Biochemist: The target is an actinomycete protein with an Activator of Hsp90 ATPase homologue 1/2-like C-terminal domain. Our binder is a 76-residue minibinder.

Target sequence: MTETTYEVNISRYFDAAPELVYRAFTDPEQLAQWFGPLMFVVPIDTVDVDVRPGGHWKLTMVGKDNPEWRAPINATFTEVVENQLIVGYETAESIPGIEDGTQMSLSIEFIPEGDGTRLELRQGPFPEQMREMSELGWSQSFYKLDALLATPPQFRNTPVEDAS

Starting binder: MSEEELEKLAEAATALIASPGGGNYKIGREIAEMILEAFEDEDPTVQEIVDFLKSLSPEELDEFLREAYRRYKRRR

A model of the two together, with the target as the first chain:
Amino acid sequence: MTETTYEVNISRYFDAAPELVYRAFTDPEQLAQWFGPLMFVVPIDTVDVDVRPGGHWKLTMVGKDNPEWRAPINATFTEVVENQLIVGYETAESIPGIEDGTQMSLSIEFIPEGDGTRLELRQGPFPEQMREMSELGWSQSFYKLDALLATPPQFRNTPVEDAS
Amino acid sequence: MSEEELEKLAEAATALIASPGGGNYKIGREIAEMILEAFEDEDPTVQEIVDFLKSLSPEELDEFLREAYRRYKRRR
């Protein structure tokens, strides 16, 4: 079984404590501020997170310049260790090259490193080009996450709403 | 590029935006066409496109994709 599948592996440092990085992945208001590639936004009313084994992690990314681009995510947690580990999966559907019903796992560790966090993300299985592009998509999201974590806590819950 | 290669690029583009679930391939297909048009007369392979995109910083990639989108929409 081993041939054309690959796993995303990302190791990334964030200059914030593990509990702050973990909360960015589990707090709907924070997720709406950073998740997704730069061309997309996440409307807060699409974010629904139930942080426990068997719970769900849901949101929809919407194209900034094309609101018809609506890309939902619907994942299920399988393991949660507060501030340390999130494991879950999605089920593949209607993707050429991937059998419908294939579970695509995601694992994120939040490891203390200095005064910050070493995030270790694993995701798969993927065909090769999907793996490379998934890594690129995560890089875009993490660019926004860096910006969020650099914002002092009293400003993170968003005053900025305005019209766009 | 062949239809088979375009499908590979579409799969790759689907992974760029989120994950393989939820019918996101339709968006991936449109993004793949948009990206391919940005390379007009160059006829790159899928891997050459992926390698190029990986060479960009997050801001450069956003600018590339947004400009590619504007050109794509103008031609339609």
């Amino acid at each position: 079984m081993t041939e054309t599948t690959y796993e995303v592996n990302i190791s990334r440092y964030f200059d914030a404590a593990p509990e702050l990085v973990y909360r960015a992945f589990t707090d709907p208001e924070q997720l709406a501020q950073w998740f997704g590639p730069l061309m997309f936004v996440v409307p807060i009313d699409t974010v629904d997170v139930d942080v426990r084994p068997g719970g769900h992690w849901k949101l929809t990314m919407v194209g900034k310049d094309n609101p018809e681009w609506r890309a939902p995510i619907n994942a299920t947690f399988t393991e949660v260790v507060e501030n340390q580990l999130i494991v879950g999966y999605e089920t593949a559907e209607s993707i050429p090259g991937i059998e419908d019903g294939t579970q695509m796992s995601l694992s994120i560790e939040f490891i203390p490193e200095g005064d910050g966090t070493r995030l270790e993300l694993r995701q798969g299985p993927f065909p090769e080009q999907m793996r490379e592009m998934s890594e690129l998509g995560w890089s875009q999201s993490f660019y926004k996450l860096d910006a969020l974590l650099a914002t002092p806590p009293q400003f993170r819950n968003t005053p900025v709403e305005d019209a766009s | 590029m062949s239809e088979e290669e375009l499908e590979k690029l579409a799969e790759a583009a689907t992974a760029l935006i989120a994950s393989p679930g939820g019918g996101n391939y339709k968006i991936g297909r449109e993004i793949a066409e948009m990206i391919l048009e940005a390379f007009e007369d160059e006829d790159p392979t899928v891997q050459e496109i992926v390698d190029f995109l990986k060479s960009l910083s997050p801001e450069e990639l956003d600018e590339f994709l947004r400009e590619a989108y504007r050109r794509y929409k103008r031609r339609r």

Where does it sit?

Structural biologist: Its helices and a loop lie across a site formed by a target helix, neighbouring strands and several loops. All structures here are computer models, and the effects on binding are predicted from them rather than measured.

Biochemist: What happens with the binder mutations P20E, L53D and L61I?

Structural biologist: The modelled interface deteriorates sharply, leaving no reliable pose. Loop residue P20 packs against target M104, F126 and M130, L53 against target M133, and L61 against target L136 and Q140. Burying acids among greasy side chains is probably costly, though no mutation is isolated.

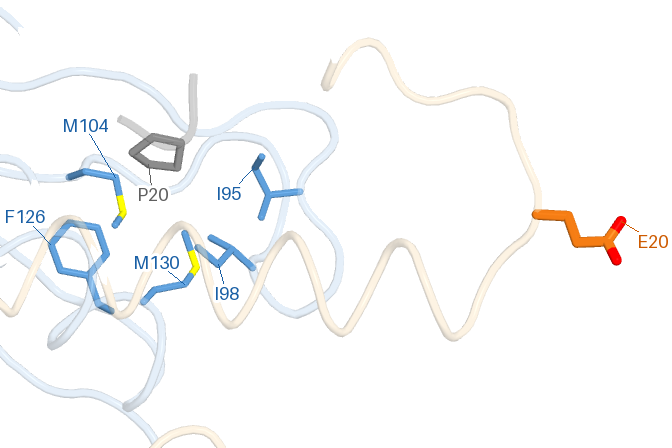
P20E overlaid on the parent's pose near target M104, F126 and M130, with the old side chain gray, the new one orange and target residues blue. These views use one predicted model apiece and draw its polar contacts as dashes; the text goes by what most predictions agree on, which may be fewer bonds.

Biochemist: And Y25N with K54E?

Structural biologist: This variant underperforms badly in silico and has no convincing pose. It removes the ring resting on target I95 and P96, and turns a salt bridge with target E132 into a likely repulsion.

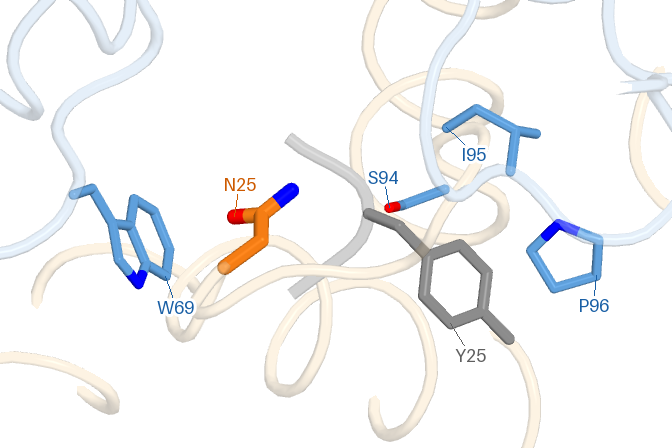
Y25N overlaid on the parent's pose beside target I95 and P96.

Biochemist: How about A12L and I27W, in helices 1 and 2?

Structural biologist: The modelled interface deteriorates. L12 adds target M130 to alanine's partners, while W27 keeps the packing on target W69, R70 and A71 and hydrogen-bonds to the R70 backbone. However, binder E11, A15 and A18 lose contacts, so the bulk may unsettle their fit.

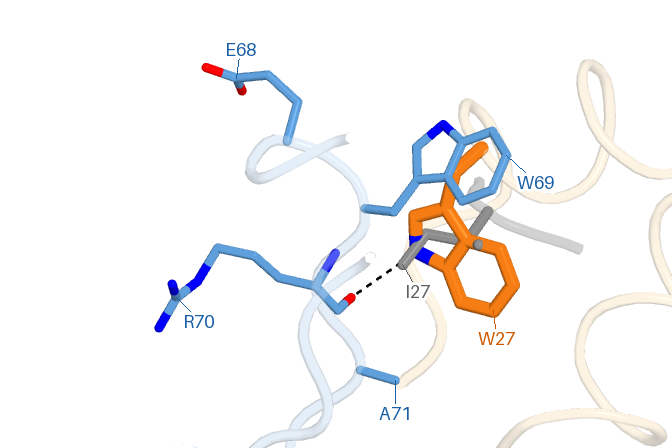
I27W beside target W69, R70 and A71.

Biochemist: What do A13S and E30A do?

Structural biologist: The variant performs about level in silico, so the parent sequence stays. Position 13 only grazes target M133 either way. A30 still packs on target W69 without glutamate's hydrogen bond, suggesting that bond is dispensable.

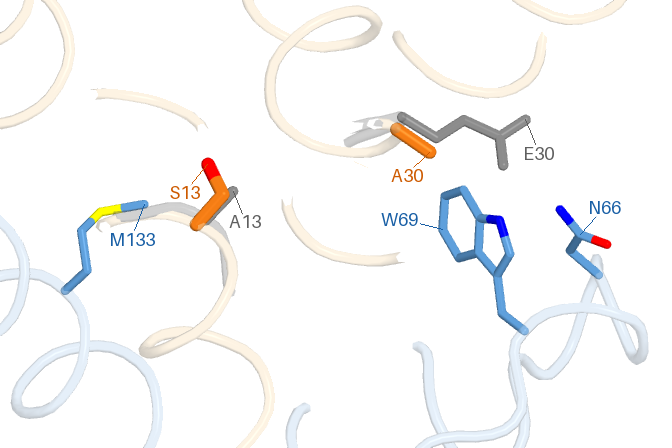
E30A and A13S with target N66, W69 and M133.

Biochemist: Suppose we combine G22W, V50N and D51R?

Structural biologist: That underperforms in silico. Where glycine hardly reaches the target, W22 packs along target E90 to E93 and I95. R51 removes a like charge near target E132 but finds no steady partner. N50 keeps target M133 while losing valine's contacts with Q129 and E132, which may outweigh the gains.

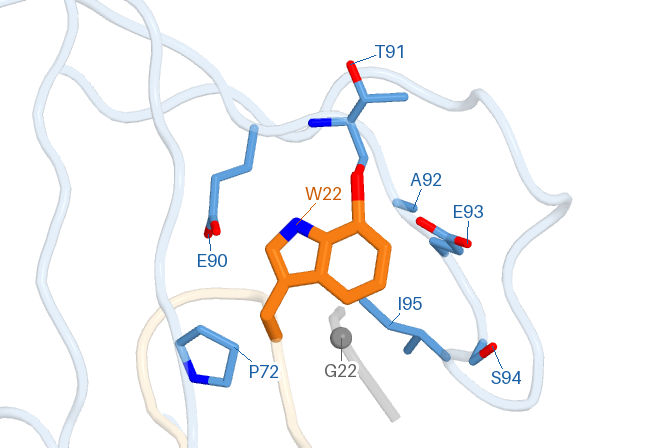
G22W near target E90, T91, A92, E93 and I95, with the old binder overlaid on the new pose.

Biochemist: And L61N with L65E, both in helix 4?

Structural biologist: The modelled interface deteriorates severely, and no dependable pose emerges. L61 covers target L136 and Q140, and L65 covers target M39. Polar replacements presumably suit these largely oily surfaces poorly.

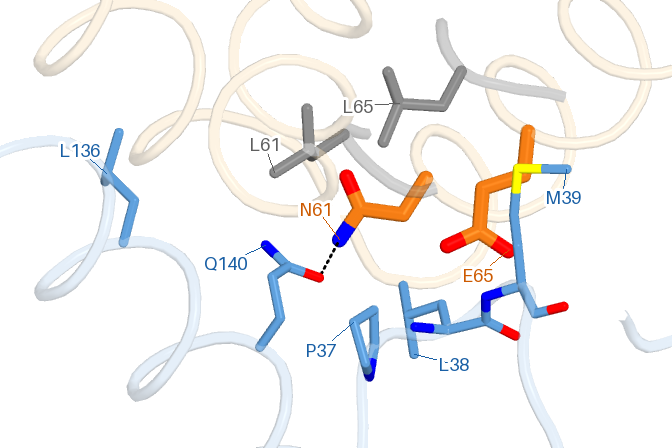
L65E and L61N with target M39, L136 and Q140.

Biochemist: What about A12V, I27A and E40D?

Structural biologist: In silico, it underperforms. V12 keeps the same partners, and position 40 has no lasting target contact. A27 retains target W69 but loses R70 and A71, so lost packing is a plausible cause.

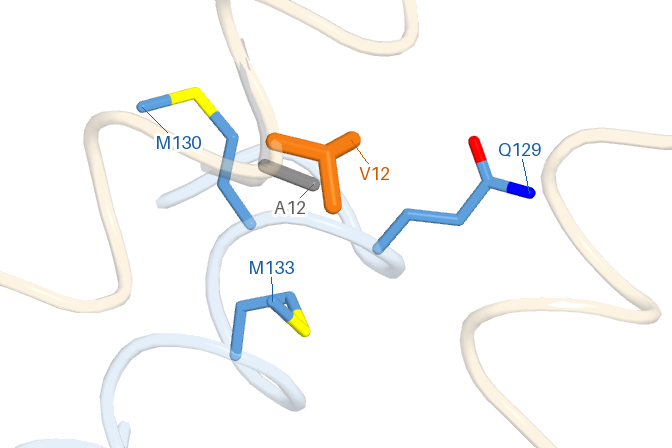
A12V beside target Q129, M130 and M133.

Biochemist: How do V50I and L53F fare in helix 3?

Structural biologist: The modelled interface improves, and this becomes the parent sequence. The partners are unchanged: target Q129, E132 and M133 for position 50, and M133 for 53. Larger hydrophobic side chains may fill the space around that methionine better, although I cannot credit either alone.

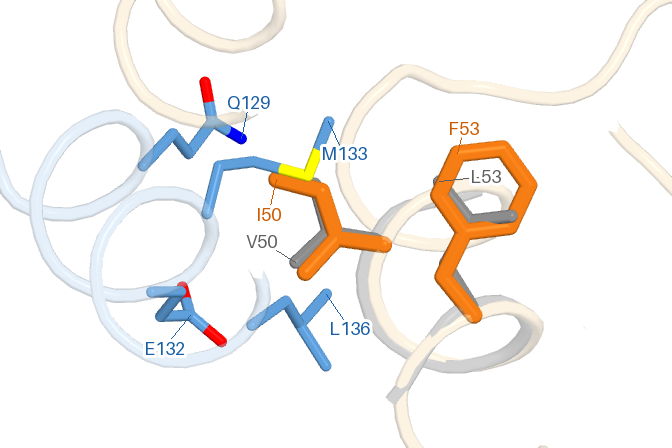
V50I and L53F with target Q129, E132, M133 and L136.

Biochemist: Now A12I with R66W?

Structural biologist: The modelled interface holds steady, and neither is kept. I12 extends from target M133 to Q129 and M130. W66 packs on target L38, M39 and K64, shedding both arginine's repulsion with K64 and its salt bridge to target D65. Gains and losses may cancel.

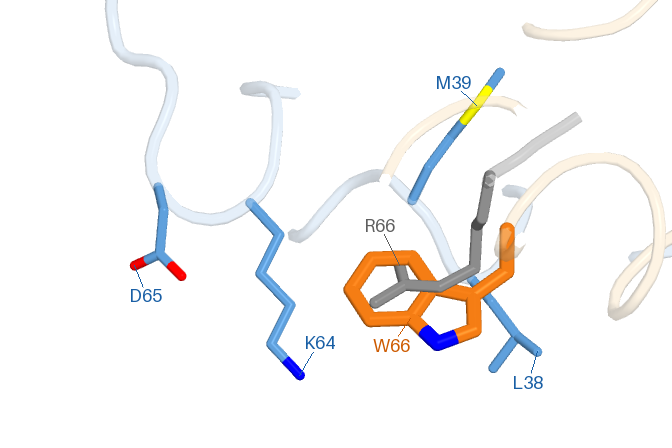
R66W among target L38, M39, K64 and D65.

Biochemist: What comes of E5K, L16Y and E59I?

Structural biologist: This variant outperforms the parent sequence in silico and replaces it. In helix 1, Y16 keeps leucine's packing on target M133 and L136, adds P37, G137 and Q140, and hydrogen-bonds to Q140. A ring tipped with a hydroxyl suits that mixed surface and is the likeliest contributor. Position 5 stays off the interface, while I59 packs on target Y143 without glutamate's hydrogen bond.

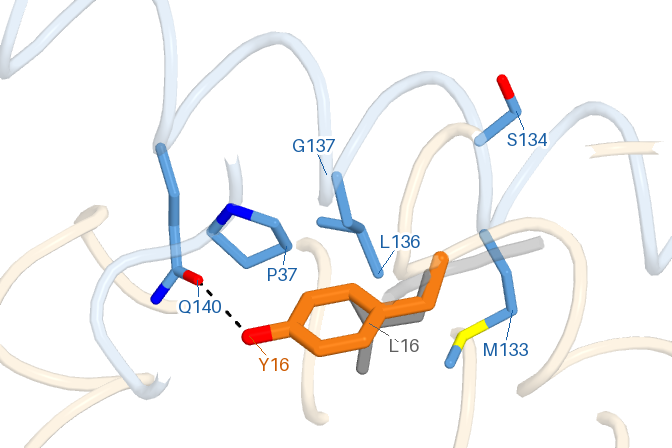
L16Y with target P37, M133, L136, G137 and Q140.

Biochemist: And E11Q, Q47K and L65D?

Structural biologist: The variant underperforms heavily in silico, with no trustworthy pose. In the parent sequence, E11 touches target P96 and Q47 hydrogen-bonds to target Q129 and E132. Losing those bonds could matter, as could again placing an acid at position 65, near target M39.

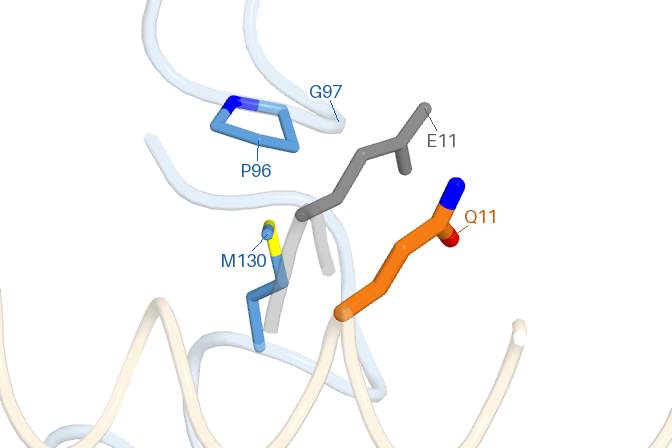
E11Q near target P96, G97 and M130.

Biochemist: What about Y16N with A18N?

Structural biologist: The modelled interface deteriorates. N16 packs on target M133 and bonds to its backbone, but gives up tyrosine's wider reach and its bond to target Q140. N18 meets target W138, whereas alanine only brushes target I73, but that apparently does not compensate.

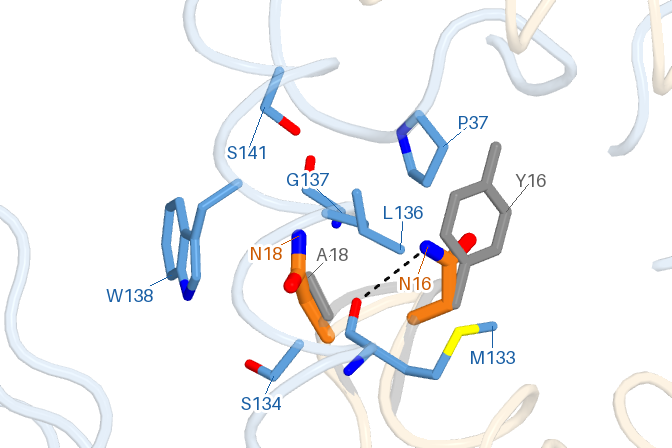
Y16N and A18N with target P37, M133, L136, G137 and W138.

Biochemist: How does E11T with R66E turn out?

Structural biologist: It outperforms the parent sequence in silico, and both mutations are carried forward. T11 keeps target P96 and adds M130, while binder T14 gains packing on target I95, P96 and M130. E66 packs on target M39 and swaps charge partners, pairing with target K64 while lying near the like-charged D65. That trade has no obvious net benefit, so the closer fit of helix 1 may matter.

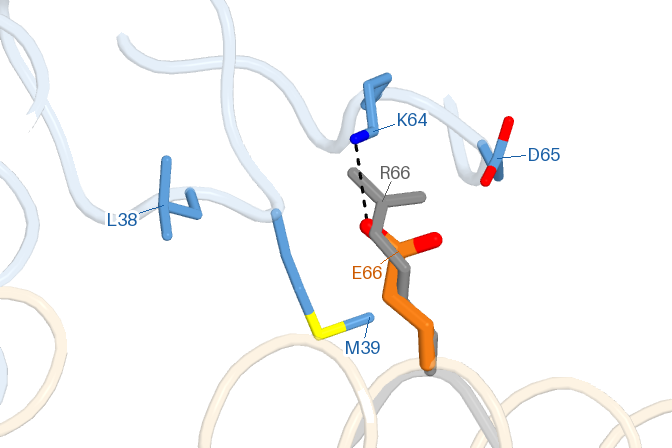
R66E with target L38, M39, K64 and D65.

Biochemist: And I50R with P58I?

Structural biologist: Here the modelled interface deteriorates greatly. R50 forms a salt bridge with target E132 but abandons isoleucine's packing on Q129, E132 and M133, and binder T14 loses its contacts. I58 preserves proline's contacts with target Q140 and Y143 and adds S139, so I suspect position 50 more.

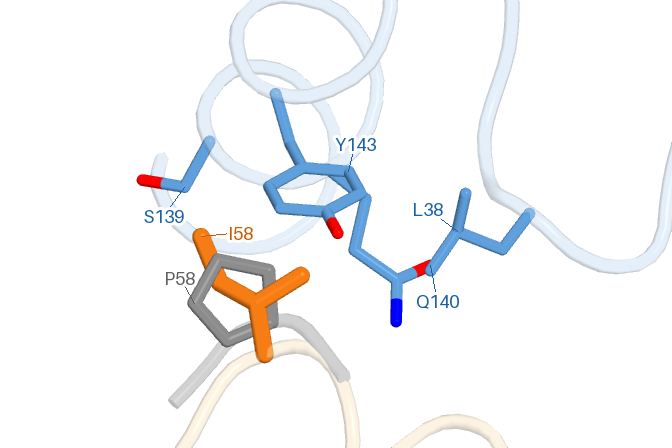
P58I beside target S139, Q140 and Y143.

Biochemist: What do T14L, Y16P and P58H give?

Structural biologist: A large deterioration of the modelled interface, with no credible pose. Proline removes Y16's broad packing and probably distorts helix 1. Leucine might also crowd target I95, P96 and M130, and histidine could disturb the fit at target Q140 and Y143.

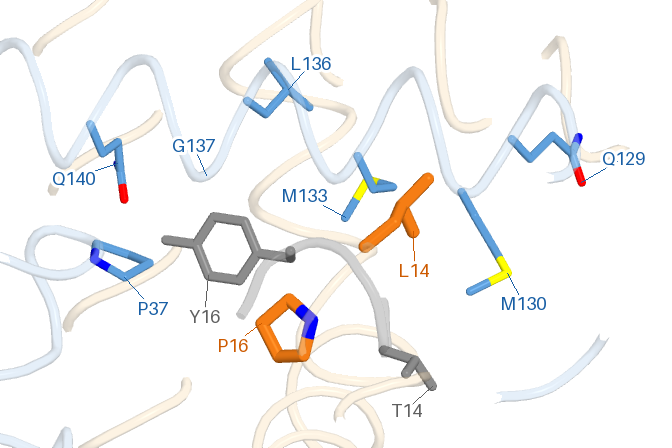
Y16P and T14L overlaid on the parent's pose near target P37, M130, M133, L136 and Q140.

Biochemist: And I50E with D62E?

Structural biologist: That underperforms by a wide margin in silico, and the pose becomes uncertain. E50 would put an acid beside target E132 in place of hydrophobic packing. Lengthening D62, which rests on target L38, seems milder, but is not tested alone.

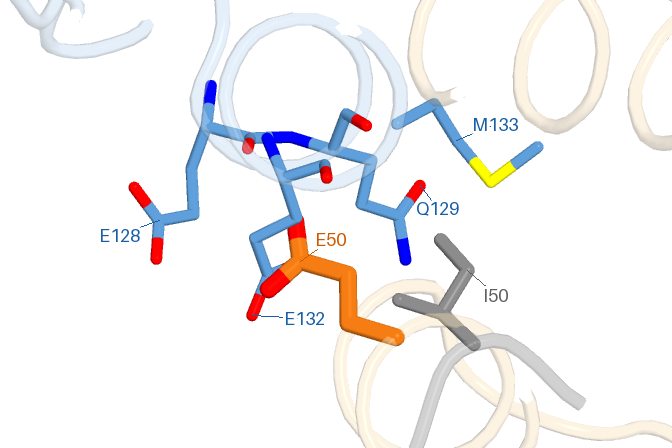
I50E overlaid on the parent's pose near target Q129, E132 and M133.

Biochemist: Which design comes out best overall?

Structural biologist: The one carrying E5K, E11T, L16Y, V50I, L53F, E59I and R66E. It far outperforms the starting binder in silico, with a confidently predicted interface.

Final binder: MSEEKLEKLATAATAYIASPGGGNYKIGREIAEMILEAFEDEDPTVQEIIDFFKSLSPIELDEFLEEAYRRYKRRR

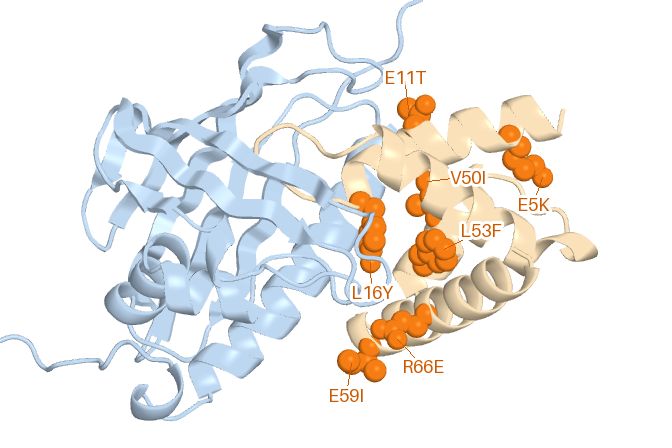
The whole final complex, with the target pale blue, the binder pale orange and side chains that differ from the start as orange spheres.

Biochemist: So what does this target want from a binder?

Structural biologist: The predictions favor hydrophobic cover around target M133 and L136, supplied by binder Y16, I50, F53 and L61, with the tyrosine also bonding to target Q140. Threonines at 11 and 14 fit against target P96 and M130. Binder P20 nestles among target W57, I73, A75 and L106, while I27, I31 and Y69 pack around target W69. Polar partners belong at the edges: binder Q47 and K54 for target E132, and binder E66 for target K64.

Because mutations come in groups, the warnings are inferences. The predictions disfavor polar or charged replacements at binder position 50, acids at 20, 53, 54 or 65, and asparagine or proline at 16. Extra bulk at 12 brings no evident gain, and a new hydrogen bond or salt bridge does not appear to repay lost hydrophobic packing.